# Reshaping a minibinder for a DUF2750 protein

Our starting design was a 67-residue minibinder that laid four strands against a helical patch and neighbouring loops of its target, a DUF2750 domain-containing protein from Alteromonadaceae.

The target sequence: MLDNDSIHTVTQMREKDAIWILKDDDGCVMLTTDEEDGVPVWSSQEQAVAWTSDDWSHCEPLSINVETWLKKWTVGLMQDQLVIMLNPSEFQEEGVVTSPEAFAEALTK

The starting binder: MRVIWYALDDDDTIYFLRVEEDDDGRILRAYYFSDEDIENPVEISPEEARRLLASGLFDFIFRRRRR

Predicted structure:
Amino acid sequence: MLDNDSIHTVTQMREKDAIWILKDDDGCVMLTTDEEDGVPVWSSQEQAVAWTSDDWSHCEPLSINVETWLKKWTVGLMQDQLVIMLNPSEFQEEGVVTSPEAFAEALTK
Amino acid sequence: MRVIWYALDDDDTIYFLRVEEDDDGRILRAYYFSDEDIENPVEISPEEARRLLASGLFDFIFRRRRR
Repeated sequence: MLDNDSIHTVTQMREKDAIWILKDDDGCVMLTTDEEDGVPVWSSQEQAVAWTSDDWSHCEPLSINVETWLKKWTVGLMQDQLVIMLNPSEFQEEGVVTSPEAFAEALTK
Repeated sequence: MRVIWYALDDDDTIYFLRVEEDDDGRILRAYYFSDEDIENPVEISPEEARRLLASGLFDFIFRRRRR
């Protein structure tokens, strides 16, 4: 069950029909933690762009609509055992970590 | 090594192609399955994967590096 801040973030994604990620020439930017790899996601272009400093300055924001995420991204992320990192920031460098399944469930509410 | 996910959205069914590539871009292994049978991916040869990709029907989803 997601906390209130995370519920707000997912609600914004659902209302805007947009899940923001970062991409580079090699594909979607992934973050590596000590325990797992994950996809950072944001509810706005501005928040995603704010992440593109220093080592990430070559990355571009890209939005993915909710339907495409649910039908295609969720499957690939589940199969590769990747996590979702909700709204990483300077205050919370890994964001809120959740499973692709839990994220998808929240997007459909 | 890299893992690349593609999908073909065919009316009521989505078909997935998961490709493992070496650092030179050569296909090492590939898996194919539909969204109706996610638990049973079928391993296909690199040649078959190249034919499917050459068809132009599969759209890129995401790519990741694998440690």

Every structure and outcome here was predicted by a model, and none was tested experimentally.

At the centre, binder Phe62 nestled among target Met30, Trp73, Gly76, Leu77 and Leu82. Binder Trp5, Arg18 and Arg64 converged on target Asp80, while binder Ala7, Ile14, Phe16, Phe33 and Ile61 lined the helical stretch from target Lys71 to Gln79. To one side, binder Arg63 and Arg65 reached Asp26 in a target loop.

Each candidate carried swaps in the binder and was compared with the current lead, the best design up to that point.

## Aspartate 9 to lysine, arginine 65 to leucine

As a result of these swaps, much predicted affinity was lost. Binder Asp9 had only grazed target Lys72, and Lys9 now put a positive charge beside target Lys71. Leu65 gave up the salt bridge to target Asp26. Both changes worsened the charge match, though we could not separate their costs.

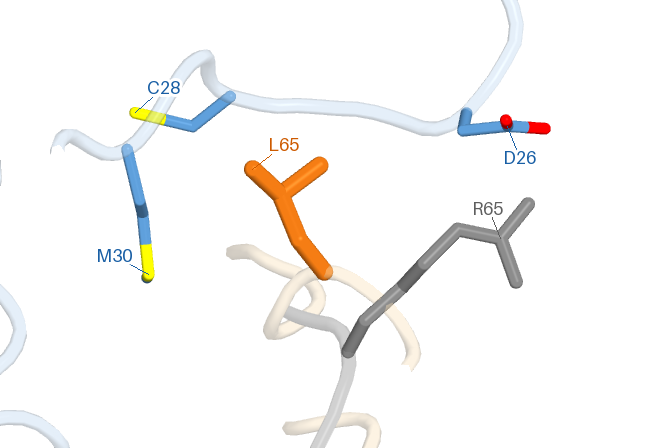
Arginine 65 to leucine, with the old side chain gray, the new one orange, and target Asp26, Cys28 and Met30 blue. In every panel, a dashed line is a polar contact in that particular model; a bond that most other predictions lack is treated as absent in the text.

## Isoleucine 38 to lysine, isoleucine 61 to tryptophan, arginine 67 to histidine

These swaps left the binder's modelled hold far looser than the current lead's. Binder Ile38 had made a backbone hydrogen bond to target Gln79, Ile61 had rested on target Lys72 and Trp73, and Arg67 had hardly made contact. The candidate could not be placed reliably, so crowding by the bulky tryptophan was only a guess.

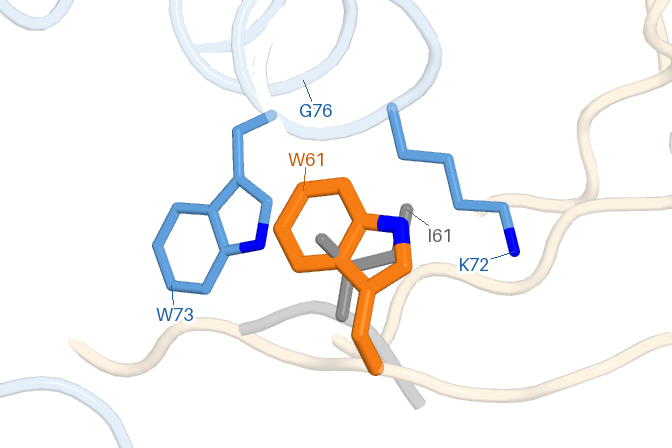
Isoleucine 61 to tryptophan, beside target Lys72, Trp73 and Gly76.

## Phenylalanine 16 to isoleucine, phenylalanine 62 to valine, arginine 63 to threonine

For predicted binding, this trio was very harmful. It removed the binder's Phe16 ring from target Lys72 and Val75, shrank the central Phe62, and replaced the arginine bonded to the backbone of target Asp26. No dependable pose emerged, but valine was plausibly too small to cover the hydrophobic patch.

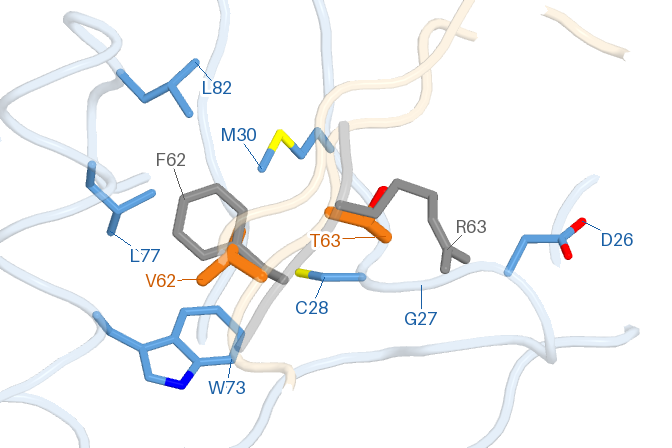
Phenylalanine 62 to valine and arginine 63 to threonine, near target Asp26, Met30, Trp73 and Leu77.

## Alanine 7 to glutamate, phenylalanine 33 to leucine

Under these swaps, computed affinity moved downward. Binder Glu7 kept alanine's contact with target Lys72 and added a salt bridge to it, as did binder Asp9. Leu33, however, reached only target Gln79, where the ring had also covered Val75. Perhaps the new charge pairs could not repay the lost nonpolar contact.

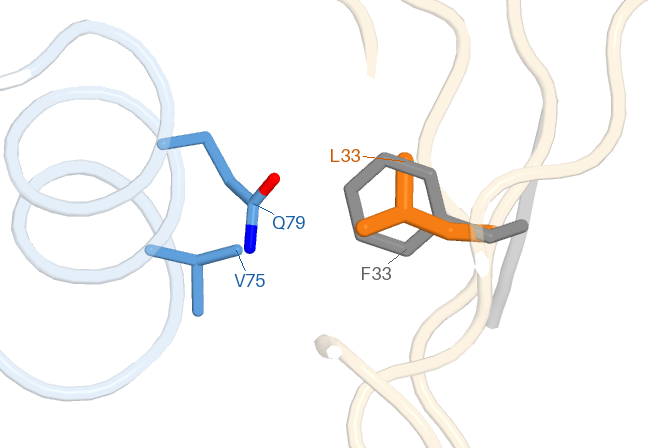
Phenylalanine 33 to leucine, with target Val75 and Gln79.

## Tryptophan 5 to tyrosine, isoleucine 38 to proline, phenylalanine 62 to arginine

Computationally, this candidate bound very unfavorably compared with the current lead. Binder Trp5 had covered target Gly76 and Gln79 and hydrogen-bonded to Asp80. The new arrangement was uncertain, but on chemical grounds Arg62 brought a charge to a greasy patch, and Pro38 had no backbone hydrogen to donate.

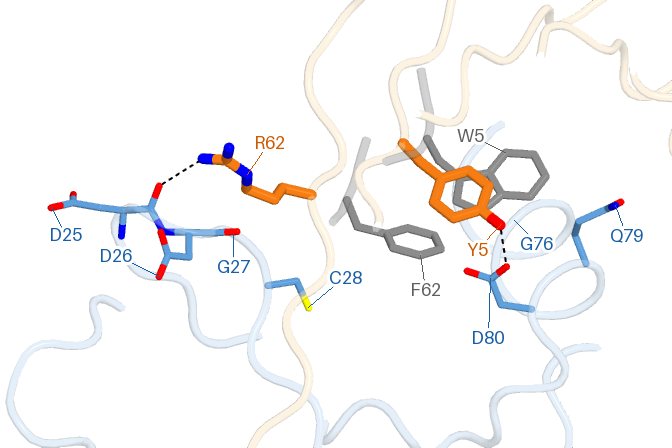
Phenylalanine 62 to arginine and tryptophan 5 to tyrosine, with target Asp26, Gly76, Gln79 and Asp80.

## Isoleucine 38 to valine, isoleucine 61 to tyrosine, arginine 63 to methionine

For this candidate, predicted affinity fell sharply. Binder Val38 kept the backbone bond to target Gln79, and Met63 traded target Asp26 for contacts with Gly27 and Cys28. Tyr61 added a hydrogen bond to the backbone of target Lys72, yet its neighbour Phe62 left target Met30 and Gly76 for Cys28. That shift may have outweighed the new bonds.

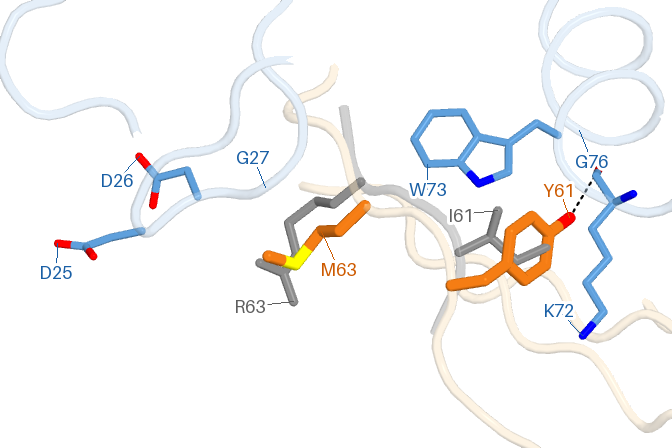
Arginine 63 to methionine and isoleucine 61 to tyrosine, with target Asp26, Gly27, Lys72 and Trp73.

## Tryptophan 5 to arginine, phenylalanine 16 to aspartate

As a result of this pair, a great deal of modelled affinity was lost. Two binder rings that had lain along the target's helical patch became charged groups, which are costly to shield from water. That was a possible cause, although the model gave no trustworthy placement to check it against.

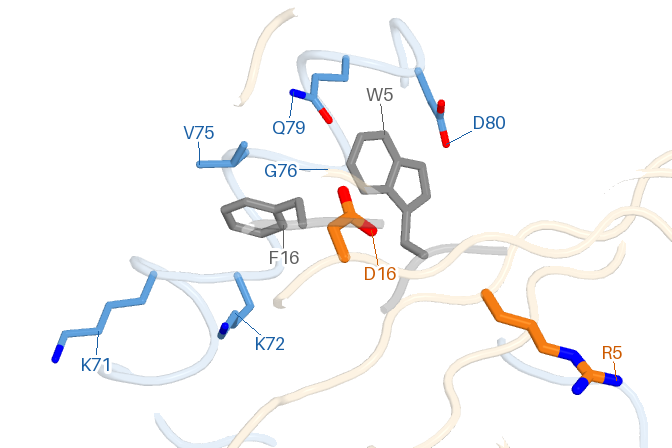
Tryptophan 5 to arginine and phenylalanine 16 to aspartate, with target Lys72, Val75, Gln79 and Asp80.

## Phenylalanine 16 to leucine, arginine 65 to lysine

These swaps left the predicted grip much looser. In principle, binder Leu16 could still have covered target Val75, and Lys65 could still have paired with target Asp26. Yet the candidate found no well-defined position, so contacts could not explain why such conservative changes cost so much.

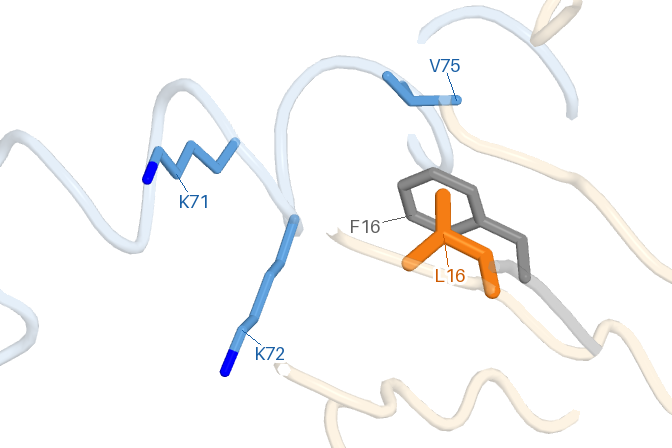
Phenylalanine 16 to leucine, near target Lys71, Lys72 and Val75.

## Phenylalanine 16 to asparagine, isoleucine 38 to proline

For computed binding, this pair was essentially inconsequential, and the current lead stayed. Binder Asn16 only brushed target Val75, while Pro38 and Phe33 both lost target Gln79. Elsewhere, binder Asp9 and Asp59 gained salt bridges to target Lys71 and Lys72, respectively, which may have compensated. In this combination, a ring at position 16 was dispensable.

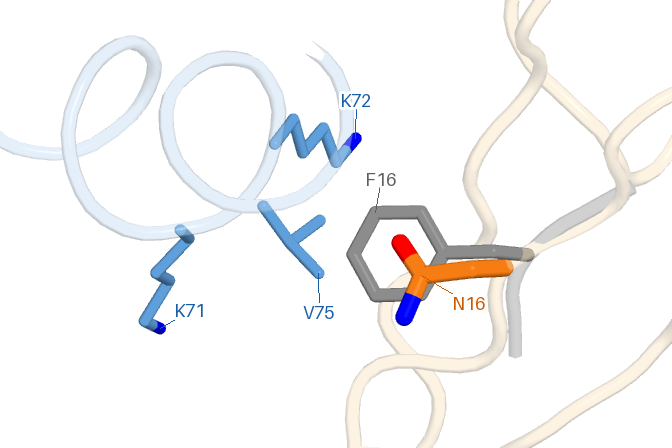
Phenylalanine 16 to asparagine, near target Lys71, Lys72 and Val75.

## Phenylalanine 60 to leucine, isoleucine 61 to tyrosine

Under these swaps, expected affinity moved steeply downward. Binder position 60 had no lasting target contact before or after. Tyr61 again bonded to the backbone of target Lys72, and binder Phe62 again lost target Met30 and Gly76. The repetition suggested that a large ring at 61 unseated its neighbour.

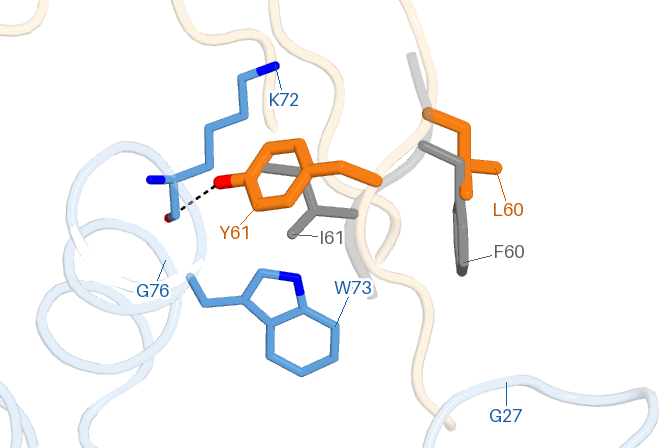
Isoleucine 61 to tyrosine and phenylalanine 60 to leucine, with target Gly27, Lys72, Trp73 and Gly76.

## Phenylalanine 33 to tyrosine, isoleucine 38 to histidine

Computationally, the binder carrying these swaps bound less favorably than the current lead. Its Tyr33 kept target Gln79 but lost Val75. His38 picked up that valine while giving up the backbone bond to target Gln79, apparently an uneven exchange.

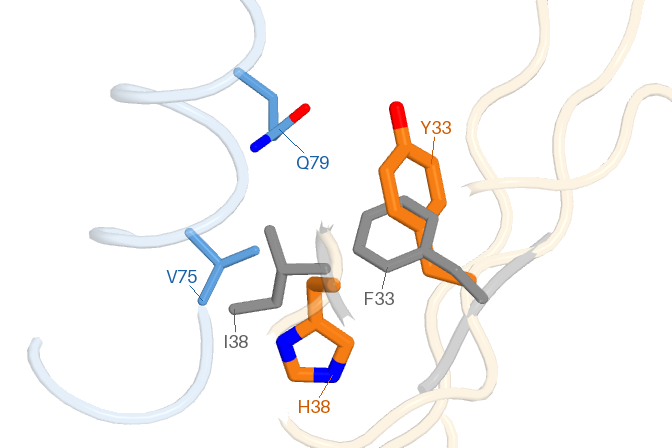
Isoleucine 38 to histidine and phenylalanine 33 to tyrosine, with target Val75 and Gln79.

## Tyrosine 31 to phenylalanine, isoleucine 38 to threonine, arginine 63 to glutamine

For this candidate, predicted affinity rose, and all three swaps passed into the current lead. Binder position 31 remained out of regular contact, and Thr38 preserved the backbone bond to target Gln79. Gln63 kept the hydrogen bond to target Asp26 while adding contact with Gly27 and a backbone-to-backbone bond with Cys28. Closer pairing with that loop was a plausible cause, though no swap was tested alone.

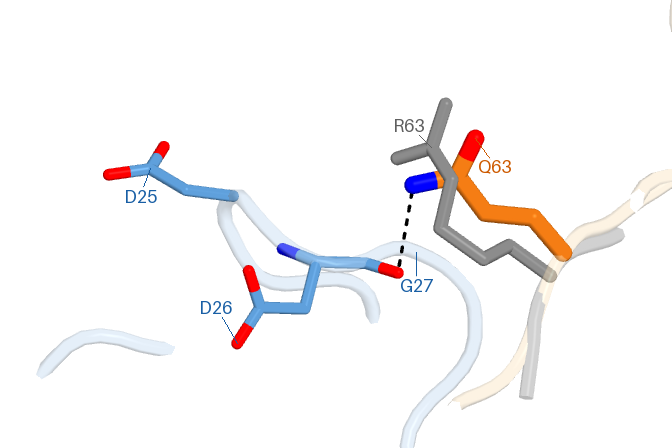
Arginine 63 to glutamine, beside target Asp25, Asp26 and Gly27.

## Threonine 38 to glycine, isoleucine 61 to arginine

These swaps left the modelled hold far looser than that of the new lead. With no reliable pose, we had only chemistry to go on. Binder Arg61 put a positive charge where isoleucine had touched target Lys72, and Gly38 may have slackened the loop that bonded to target Gln79.

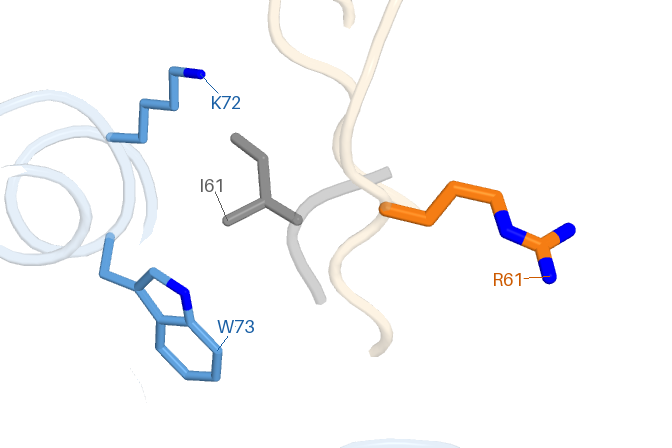
Isoleucine 61 to arginine, laid onto the earlier design's pose beside target Lys72 and Trp73.

## Arginine 18 to lysine, glutamine 63 to methionine

For predicted binding, these swaps made little difference, and neither was kept. Binder Lys18 maintained the salt bridge to target Asp80. Met63 lost the hydrogen bond to target Asp26 but still lay against the loop and paired with target Cys28. Charge at 18 and backbone pairing at 63 seemed to suffice here.

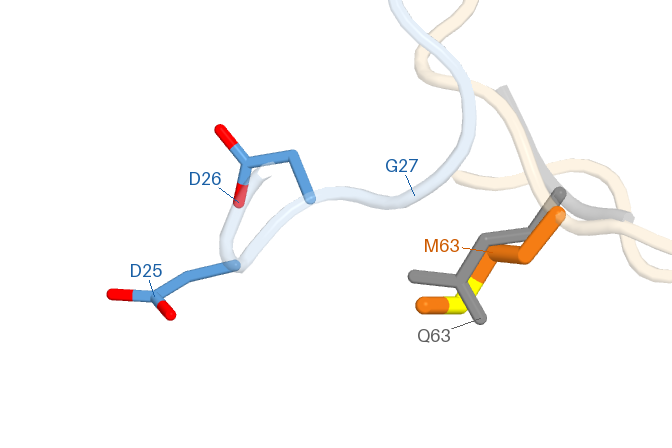
Glutamine 63 to methionine, beside target Asp25, Asp26 and Gly27.

## Phenylalanine 16 to tyrosine, phenylalanine 62 to tyrosine, arginine 65 to lysine

Under this trio, computed affinity moved far downward. Binder Tyr16 bonded to the backbone of target Lys71 but lost its packing against Lys72. Tyr62 bonded to target Asp80 and the backbones of Gly76 and Leu77, while Lys65 retained the salt bridge to target Asp26. The added bonds did not explain the drop; perhaps burying the hydroxyls cost more than they returned.

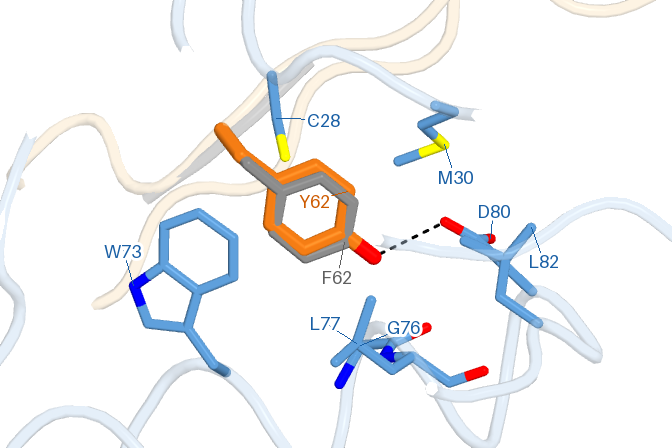
Phenylalanine 62 to tyrosine, among target Met30, Trp73, Gly76, Leu77 and Asp80.

## Serine 55 to threonine, glutamine 63 to serine

Computationally, this candidate bound more favorably than the current lead, and both swaps were carried forward. Binder position 55 made no persistent contact in either form. Ser63 shed glutamine's packing but kept the backbones of target Asp26 and Cys28 hydrogen-bonded, and binder Arg2 now touched target Asp26. A small polar residue apparently served this loop well, although Thr55 may have helped indirectly.

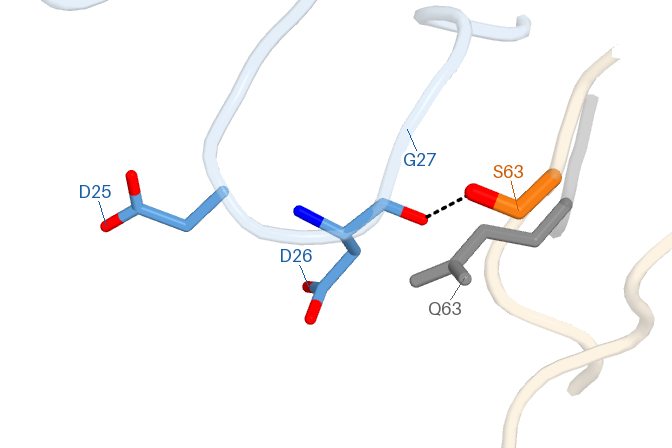
Glutamine 63 to serine, beside target Asp25, Asp26 and Gly27.

## Phenylalanine 16 to tryptophan, phenylalanine 62 to tryptophan, serine 63 to proline

For this candidate, expected affinity fell heavily. Its position on the target was unresolved. Binder Pro63 lacked serine's hydroxyl and backbone hydrogen, which probably disrupted bonding to target Asp26 and Cys28. The larger rings may also have fitted poorly where the phenylalanines had met target Val75 and Trp73.

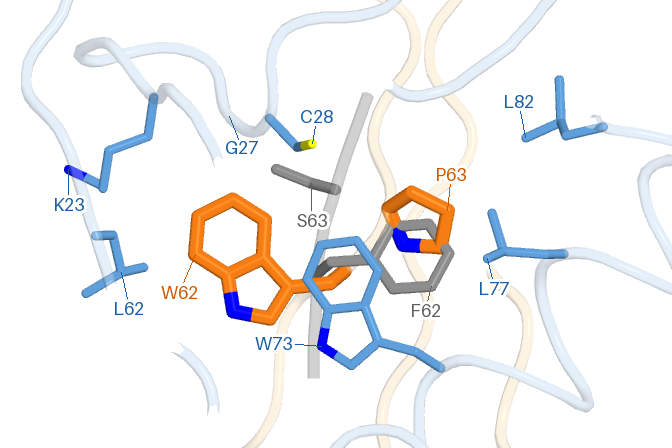
Phenylalanine 62 to tryptophan and serine 63 to proline, with target Gly27, Cys28, Trp73 and Leu77.

## Tryptophan 5 to histidine, arginine 65 to alanine

As a result of these swaps, predicted affinity was neither clearly gained nor lost, so the current lead stood. Binder His5 lost target Gln79 but still touched Gly76 and hydrogen-bonded to Asp80, perhaps the essential part of tryptophan's job. Ala65 touched target Asp26 without a salt bridge, suggesting that the bridge was optional in this setting.

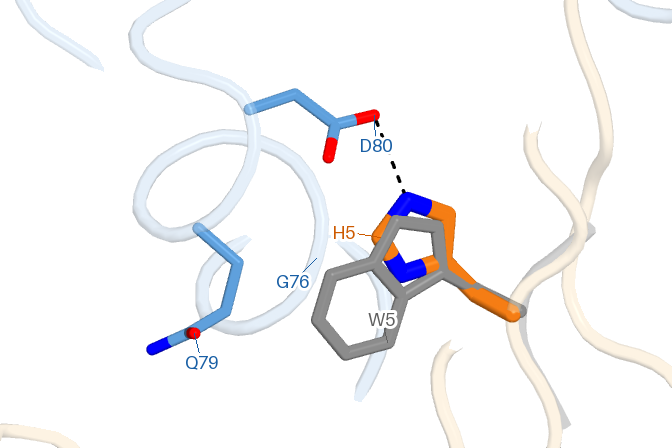
Tryptophan 5 to histidine, with target Gly76, Gln79 and Asp80.

## Isoleucine 4 to valine, arginine 64 to tyrosine

These swaps left the modelled hold tighter, and both joined the current lead. Binder position 4 stayed off the interface. Tyr64 lay against target Met30, Asp80 and Leu82 as arginine had, replacing the salt bridge to Asp80 with a hydrogen bond. A ring with a polar tip may have suited this partly greasy site better, though a contribution from Val4 could not be excluded.

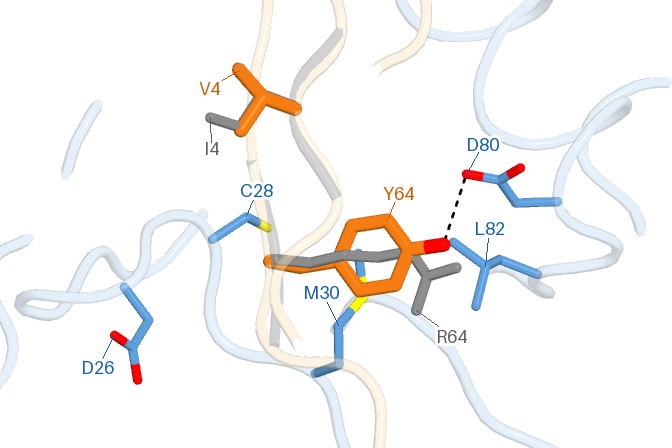
Arginine 64 to tyrosine and isoleucine 4 to valine, with target Met30, Asp80 and Leu82.

## The resulting design and what the target wants

That candidate was the best overall, and was predicted to bind far better than the starting design.

Its sequence: MRVVWYALDDDDTIYFLRVEEDDDGRILRAFYFSDEDTENPVEISPEEARRLLATGLFDFIFSYRRR

It carried isoleucine 4 to valine, tyrosine 31 to phenylalanine, isoleucine 38 to threonine, serine 55 to threonine, arginine 63 to serine by way of glutamine, and arginine 64 to tyrosine.

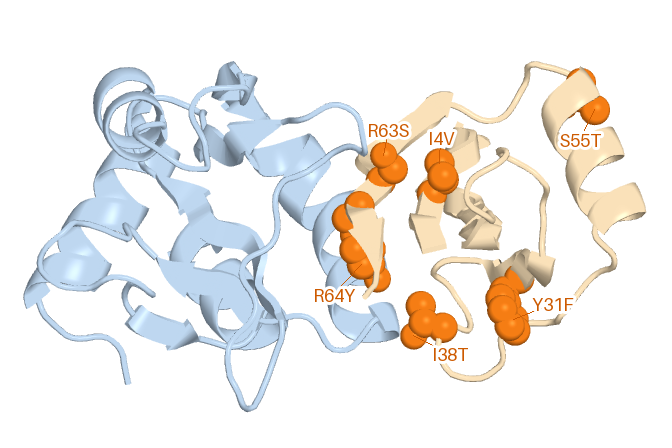
The final complex, with the target pale blue, the binder pale orange, and side chains that differ from the start as orange spheres.

So what should we take away, remembering that swaps always came in groups? The predictions favored a nonpolar centre, with binder Phe62 on target Trp73, Gly76 and Leu77, a compact Ile61 beside it, and binder Phe16 and Phe33 over target Val75. Around target Asp80, they favored hydrogen-bonding rings on the binder, tryptophan or histidine at 5 and tyrosine at 64, with a positive charge at 18. At the target's Asp26 to Cys28 loop, they favored backbone pairing through binder position 63, where serine featured in the best design.

The predictions argued against larger or charged residues at binder position 61, every replacement tried at 62, proline at 63, and positive charges facing target Lys71 and Lys72. Changing binder Phe16 was risky too, with only the asparagine candidate holding level. Above all, extra hydrogen bonds and salt bridges brought no predicted gain when the aromatic packing along the target's helical patch was disturbed.